The target was the bacterial ribonuclease VapC.

Target sequence: MAELYLLDTNVLVHYVRKSPRGRAVEAKYGLLSTQIIPQICIVTAGELLSLALQWNWGPVMLSRLNDLLIRLVQVPLDYPRLIDAYAAIDSWSLSRGRRMGKNDAWIAAAAAVTGARLLTTDSDFDHLDEVFLKRDRV

Starting nanobody, numbered sequentially along the chain: QVQLVQSGGGLVQAGGSLRLSCAASVRTFGPIWMGWYRQAPGKQRELVADISYAGRTDYADSGKGRFTISRDNAKNTVYLQMNRLKPEDTAVYYCHANRGDSPENSAWGQGTQVTVSS

Folding the sequences together gives this model.
């Protein structure tokens, strides 16, 4: 059976740029052809649109971004239990000396409540693995 | 993995009170949601009360005003105070915990019988 994935912002950047890492992720996970549509937290859509503006992406890159976003399930911040997961993840991370970026804490909360496996390119979620969520570092 | 150990329960006269306890055995972080479900013979398991790590509560109508859920995060323990018990509260009560990695992968306690005699 196909697995449910939630994607962090950098994974999507690799997809839009058609980078070698994005192609490797697609080869391993088949995210664009999977029967279970992958998720993002809605804050990731905001981050990507902000990055597009900051990086002055032209019409081709913006079209790729928009095409990618409409293919994904966007988990809203009022998703059931999500605010409780955010509060637990953020406060626990701080108690362990890990100050998470606020958007990262929301992304983690979305993966936790939906049961999705988080795909991420960095170490910012390492302390959460097998505690609040499952993650693959890609 | 979360293991849940329940205590409390038993036989009580109508109008009486019972307090149920459930301790979660965890190594790092306790469950985000803990709570109680109950199942009477021939019925589906139903929510009684839930409480989040931050103290947000959700009560089923059947026990609202009579039941109070609380938790002690330092002990990873949830309590259900049941007052003014009625014969229709008779059921097996199950502690429930959600670790936050999937709502469907909840941990359950062993169950405790609550019997309310008229």

All structures and outcomes here were computed, and no binding was measured.

## Round 1: positions 32 and 98

The nanobody's first replacements were I to Y at position 32 (CDR1) and N to S at position 98 (CDR3). I32 had packed against target D84, A85, A88 and F132, while N98 grazed target R81. The predicted outcome was a loss of affinity. No reliable pose emerged, perhaps because tyrosine crowded the space beside the target's alanines.

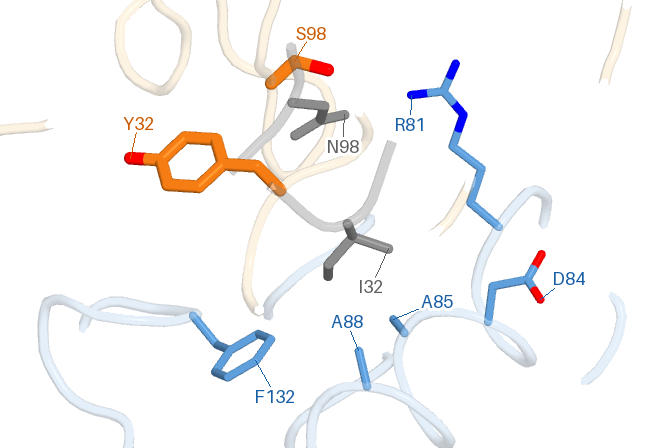
I to Y at position 32 and N to S at position 98 near target R81, D84 and F132, with old side chains gray, new ones orange and target residues blue. Only one of the repeated predictions is pictured each time, with dashes for its possible hydrogen bonds; some don't hold up in repeat predictions, and the text doesn't count them.

## Round 2: positions 28 and 100

T to R at position 28 accompanied G to A at position 100. T28 had brushed target W92 and V131, and G100 target A112 and V113. The pair appeared detrimental to predicted binding. The variant's placement was uncertain, leaving the cause open.

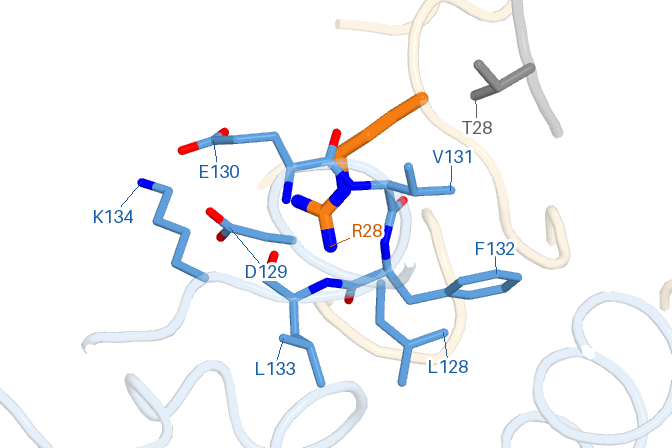
T to R at position 28, superposed near target E130, V131 and F132.

## Round 3: positions 32 and 33

Next came I to L at position 32 and W to H at position 33. Beside I32's helix contacts, W33 had rested on target R81 and D84. Modelled affinity went down, with no dependable pose. Leucine branches differently and histidine offers a smaller ring, so either could have loosened the packing.

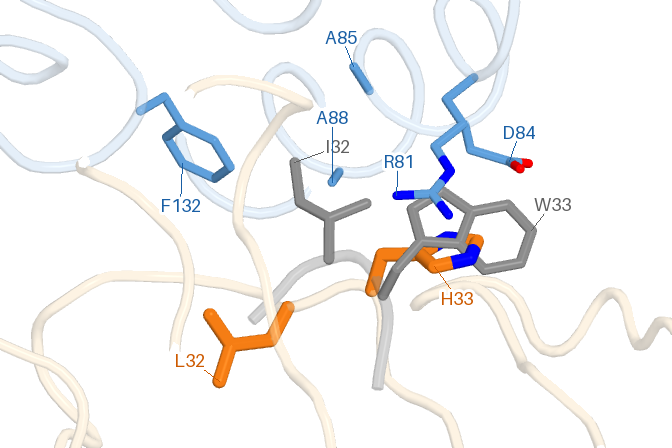
I to L at position 32 and W to H at position 33 near target R81, D84 and A88.

## Round 4: positions 32 and 100

I to L at position 32 returned with G to D at position 100, altering the residues against target A85 and near target V113, respectively. Against the incumbent, the variant was predicted to bind more weakly. It had no settled pose; a charge beside nonpolar side chains may have been costly.

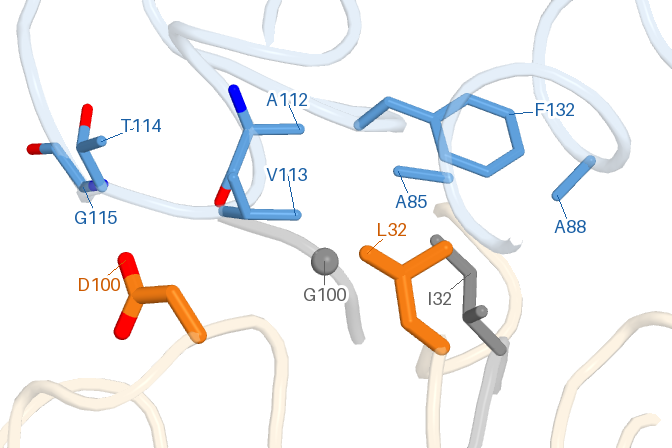
I to L at position 32 and G to D at position 100 near target A85, V113 and F132.

## Round 5: positions 29 and 52

F to Y at position 29 joined S to K at position 52 (CDR2). F29 had contacted target A88, W92 and F132, and S52 had hydrogen-bonded to target D84. So altered, the nanobody was expected to bind more loosely, and its pose was unresolved. Although lysine complements aspartate in charge, it may have been too long here.

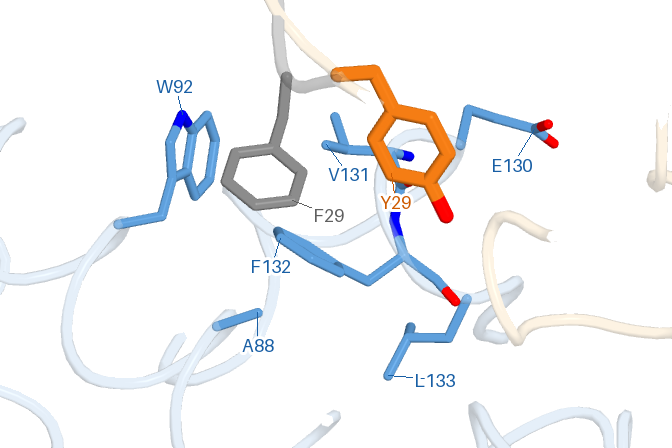
F to Y at position 29, superposed near target A88, W92 and F132.

## Round 6: positions 102 and 103

The replacements were S to I at position 102, which had skimmed target G115, and P to W at position 103, which lacked a stable partner. The prediction was reduced affinity. No trustworthy pose resulted, and the sparse original contacts offered no explanation.

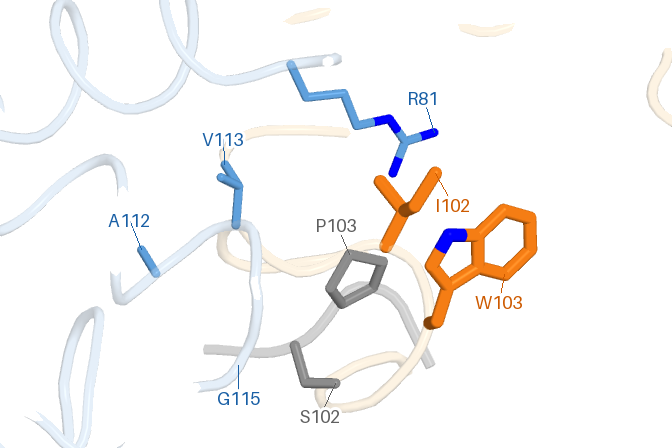
S to I at position 102 and P to W at position 103, superposed near target V113 and G115.

## Round 7: positions 98 and 100

N to S at position 98 met G to D at position 100. The old residues had lightly touched target R81 and the A112–V113 pair, respectively. The combination looked harmful to modelled binding. The pose was again uncertain, showing that even thinly contacting positions could matter.

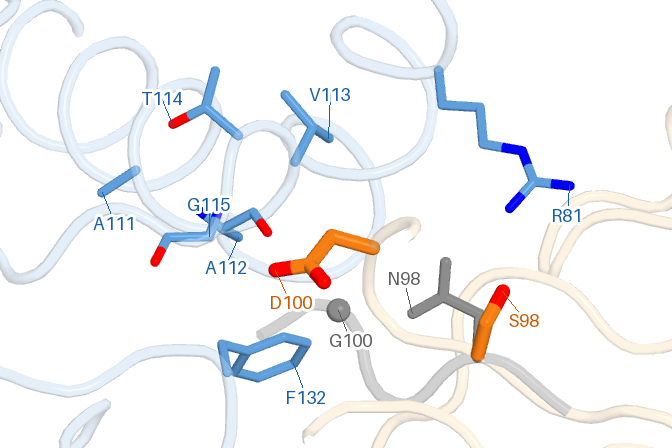
N to S at position 98 and G to D at position 100, superposed near target R81, A112 and V113.

## Round 8: positions 52 and 56

S to T at position 52 came with R to P at position 56. Besides S52's hydrogen bond to target D84, R56 had formed a salt bridge with it and packed on target I83. Computed affinity fell, and no convincing pose remained. Proline cannot form that bridge and restricts the backbone, both plausible costs.

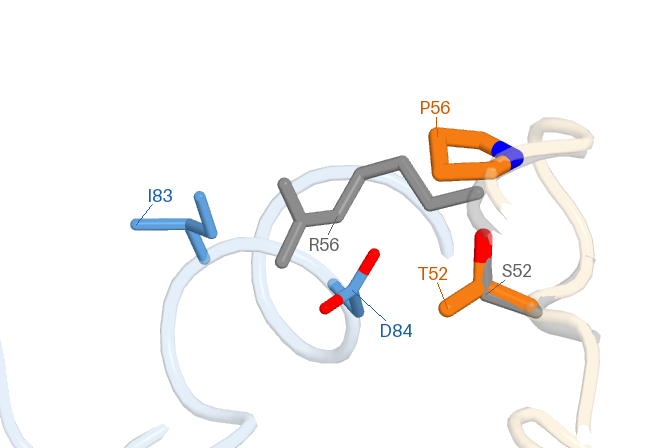
S to T at position 52 and R to P at position 56, superposed near target I83 and D84.

## Round 9: positions 30 and 101

G to I at position 30 was paired with D to T at position 101. Neither old residue had held a steady contact. The variant was predicted to bind more tightly and became the incumbent. I30 packed on target V131 and F132, while T101 packed on target V113 and hydrogen-bonded to its backbone. These gains apparently outweighed F29's loss of its contacts with target A88, W92 and F132.

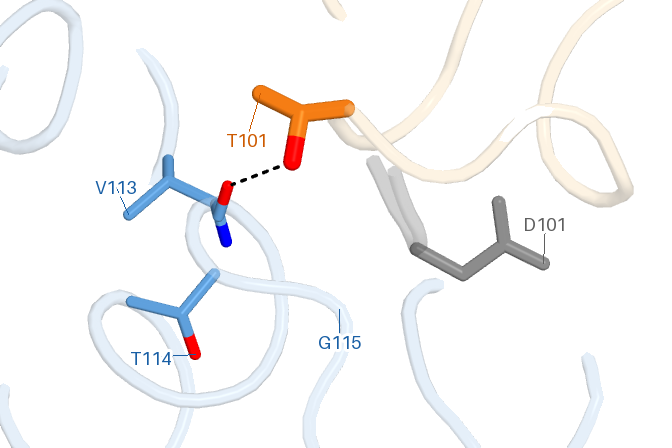
D to T at position 101, superposed near target V113, T114 and G115.

## Round 10: positions 32 and 56

I to Y at position 32 was retried with R to L at position 56. Both old residues had packed on target D84, R56 also pairing with its charge. This nanobody was expected to bind far more loosely. It could not be placed reliably, consistent with crowding at 32, the missing salt bridge, or both.

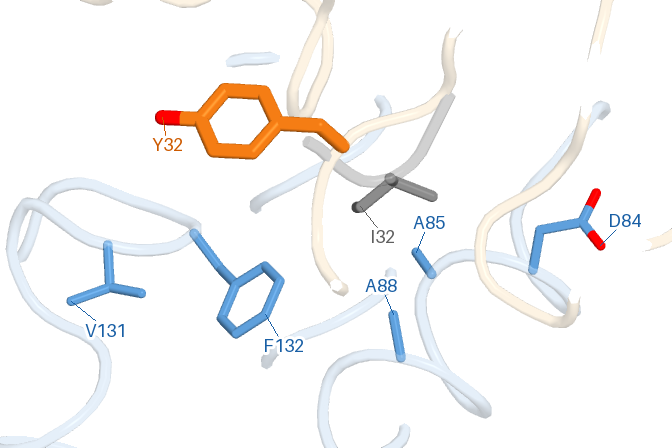
I to Y at position 32, superposed near target D84, A85 and A88.

## Round 11: positions 53 and 54

Y to F at position 53 accompanied A to S at position 54. Y53 had lain against target A88, and A54 had grazed target A87. The computed result was lower affinity. F53 kept the A88 contact and S54 brushed target D84, differences too modest to explain the decline.

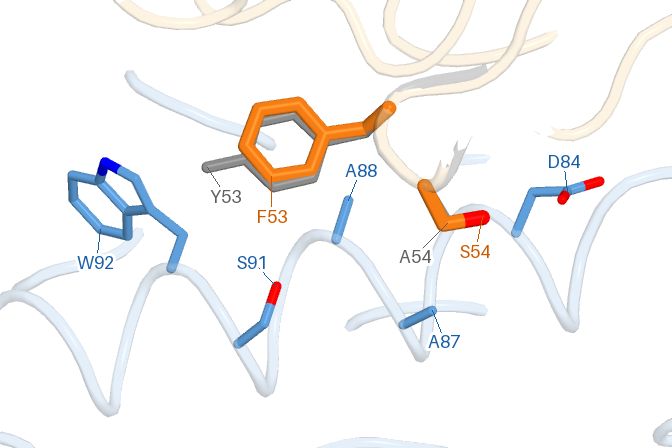
Y to F at position 53 and A to S at position 54 near target D84, A87 and A88.

## Round 12: positions 98 and 101

N to Q at position 98, barely in reach of target R81, joined T to F at position 101, which had bonded to target V113's backbone. The pair appeared roughly inconsequential for predicted binding, and the incumbent stayed. Q98 still grazed R81, F101 packed on target Y79, R81 and V113, and W33 reached V113. Extra packing may have offset the lost hydrogen bond.

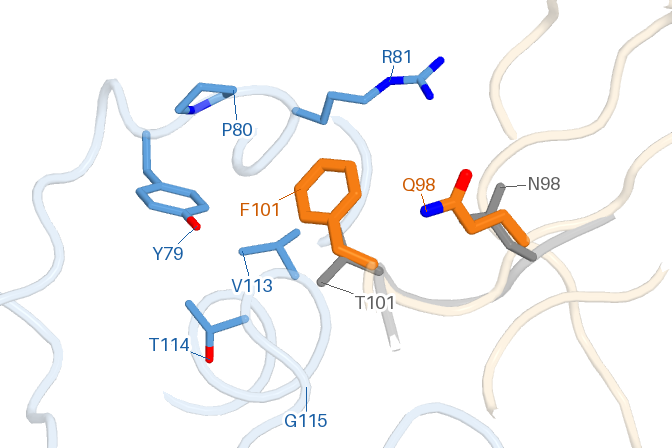
N to Q at position 98 and T to F at position 101 near target Y79, R81 and V113.

## Round 13: positions 33 and 102

W to Q at position 33 came with S to N at position 102. W33 had covered target R81 and D84, while S102 skimmed target T114 and G115. Modelled affinity dropped sharply, with no credible pose. Flexible glutamine was probably a poor substitute for a broad ring.

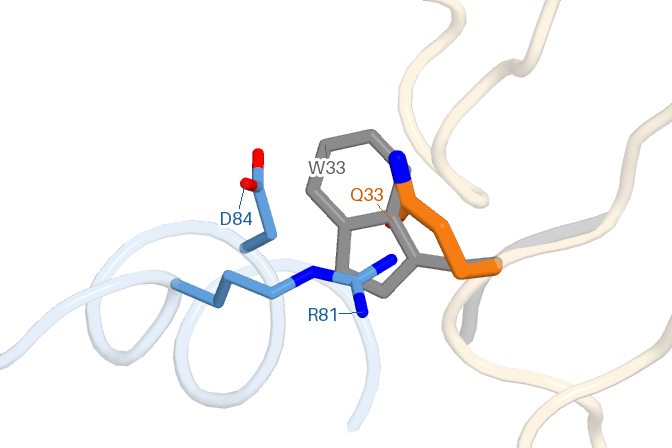
W to Q at position 33, superposed near target R81 and D84.

## Round 14: positions 28 and 33

T to M at position 28, which had brushed target E130 and V131, was combined with W to E at position 33, against target R81 and D84. The variant was predicted to bind more weakly than the incumbent. M28 packed on V131 and E33 formed a salt bridge with R81, but the nanobody's D50 lost its own bridge to R81. I32 also stopped packing on target A88, and R56 on D84. The new charge may simply have displaced an existing partner.

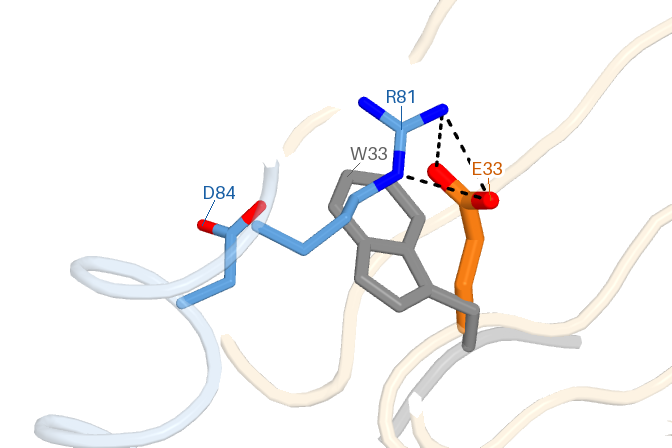
W to E at position 33 near target R81 and D84.

## Round 15: positions 58 and 99

D to N at position 58 accompanied R to N at position 99. D58 had no regular contact; R99 had hydrogen-bonded to the backbone of target E130 and V131 and packed on V131 and F132. The nanobody was now expected to bind more tightly, and both replacements were kept. N58 stayed clear of the target, N99 retained only the V131 bond, and T101 lost its hydrogen bond. However, W33 gained target A85 and V113, and R56 regained target I83, suggesting better seating elsewhere.

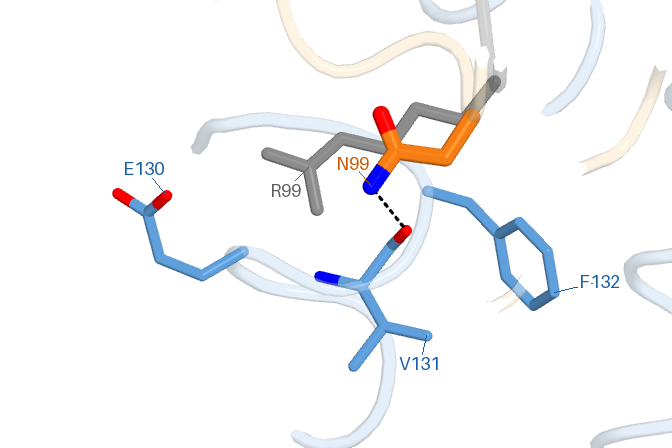
R to N at position 99 near target E130, V131 and F132.

## Round 16: positions 99 and 100

N to Y at position 99 joined G to S at position 100. N99 had bonded to target V131's backbone, and G100 had lightly touched target A111, A112, G115, F132 and L133. The prediction was a large gain of affinity, making this the incumbent. The pose shifted: Y99 merely grazed A112, S100 packed on target V113, and F29 settled on target E130, V131 and F132. I32 left target A88 and F132, and W33 lost a hydrogen bond to target D84. The benefit probably came from this repositioning more than from tyrosine's own contact.

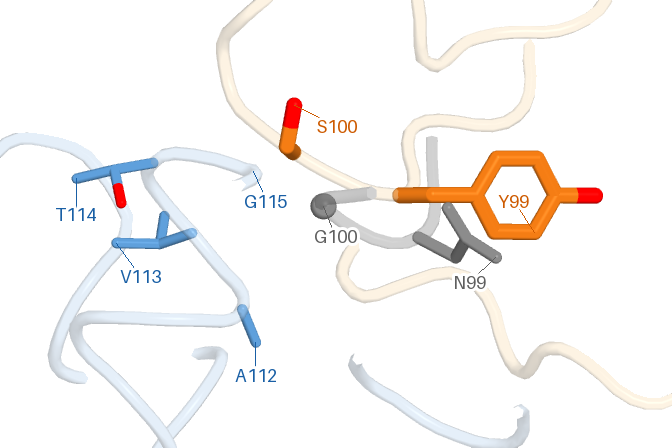
N to Y at position 99 and G to S at position 100, superposed near target A112 and V113.

## Round 17: positions 32 and 105

I to V at position 32 was paired with N to A at position 105. I32 had spanned target D84, A85, A112 and V113, while N105 brushed target G115. The pair appeared strongly detrimental to predicted binding. V32 traded A112 and V113 for target F132, A105 made no lasting contact, and T101 lost its hold on target Y79 and R81. W33 regained D84 and R56 moved away from R81's like charge, but shorter valine may have undermined the seating.

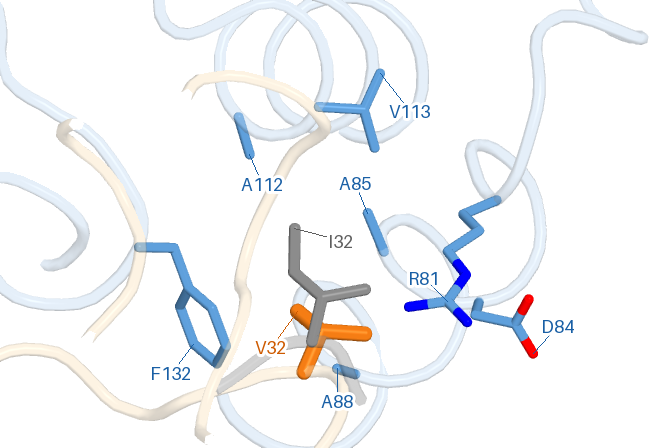
I to V at position 32 near target D84, A85, A112 and V113.

## Round 18: positions 30 and 53

I to L at position 30 came with Y to V at position 53. I30 had packed on target W92, V131 and F132 and shared a backbone hydrogen bond with V131; Y53 had rested on target A88. Computed affinity went down steeply, leaving no reliable pose. Both new residues were hydrophobic, so shape and reach likely mattered.

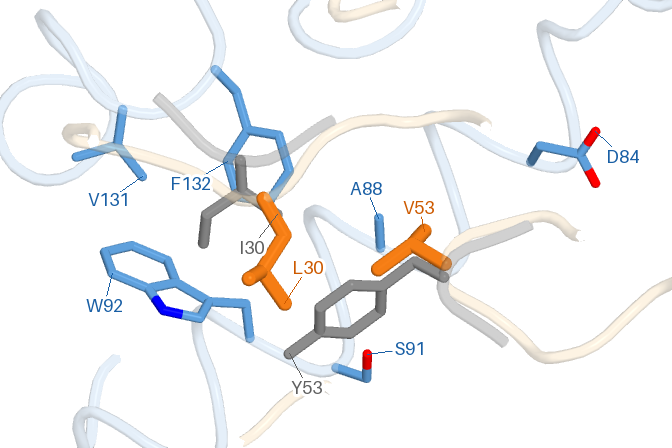
I to L at position 30 and Y to V at position 53, superposed near target A88, W92 and V131.

## What the predictions favored

The best design came from round 16, with a confidently modelled interface and far better predicted binding than the start. It carried I30, N58, Y99, S100 and T101.

Final sequence: QVQLVQSGGGLVQAGGSLRLSCAASVRTFIPIWMGWYRQAPGKQRELVADISYAGRTNYADSGKGRFTISRDNAKNTVYLQMNRLKPEDTAVYYCHANYSTSPENSAWGQGTQVTVSS

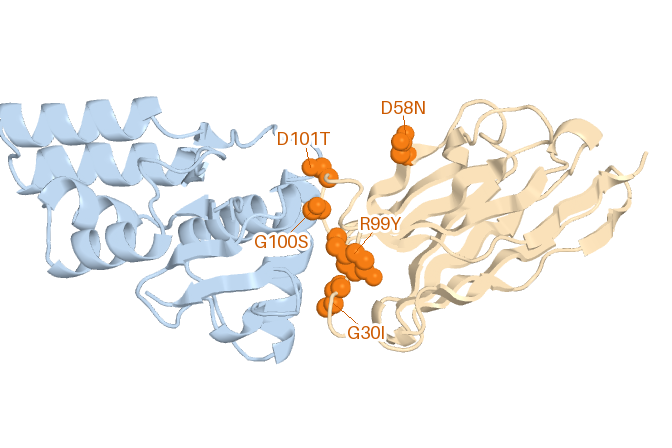
The final complex, with the target pale blue, the nanobody pale orange and side chains differing from the start as orange spheres.

The predictions favored hydrophobic coverage from CDR1: F29 along target E130 to K134, I30 against target W92, V131 and F132, and I32 between target A85 and V113. They favored aromatic W33 and Y53 over target R81 and A88, respectively. Nanobody D50 and R56 supplied opposite charges for target R81 and D84, with small S52 beside D84. In CDR3, small polar residues suited the surface: S100 packed on target V113, and T101 hydrogen-bonded to target Y79 and the V113 backbone.

The predictions argued against reshaping I32, replacing W33 with a smaller polar residue, removing R56's charge or putting aspartate at 100. Because every replacement was tested alongside another, these preferences remained inferences about individual positions.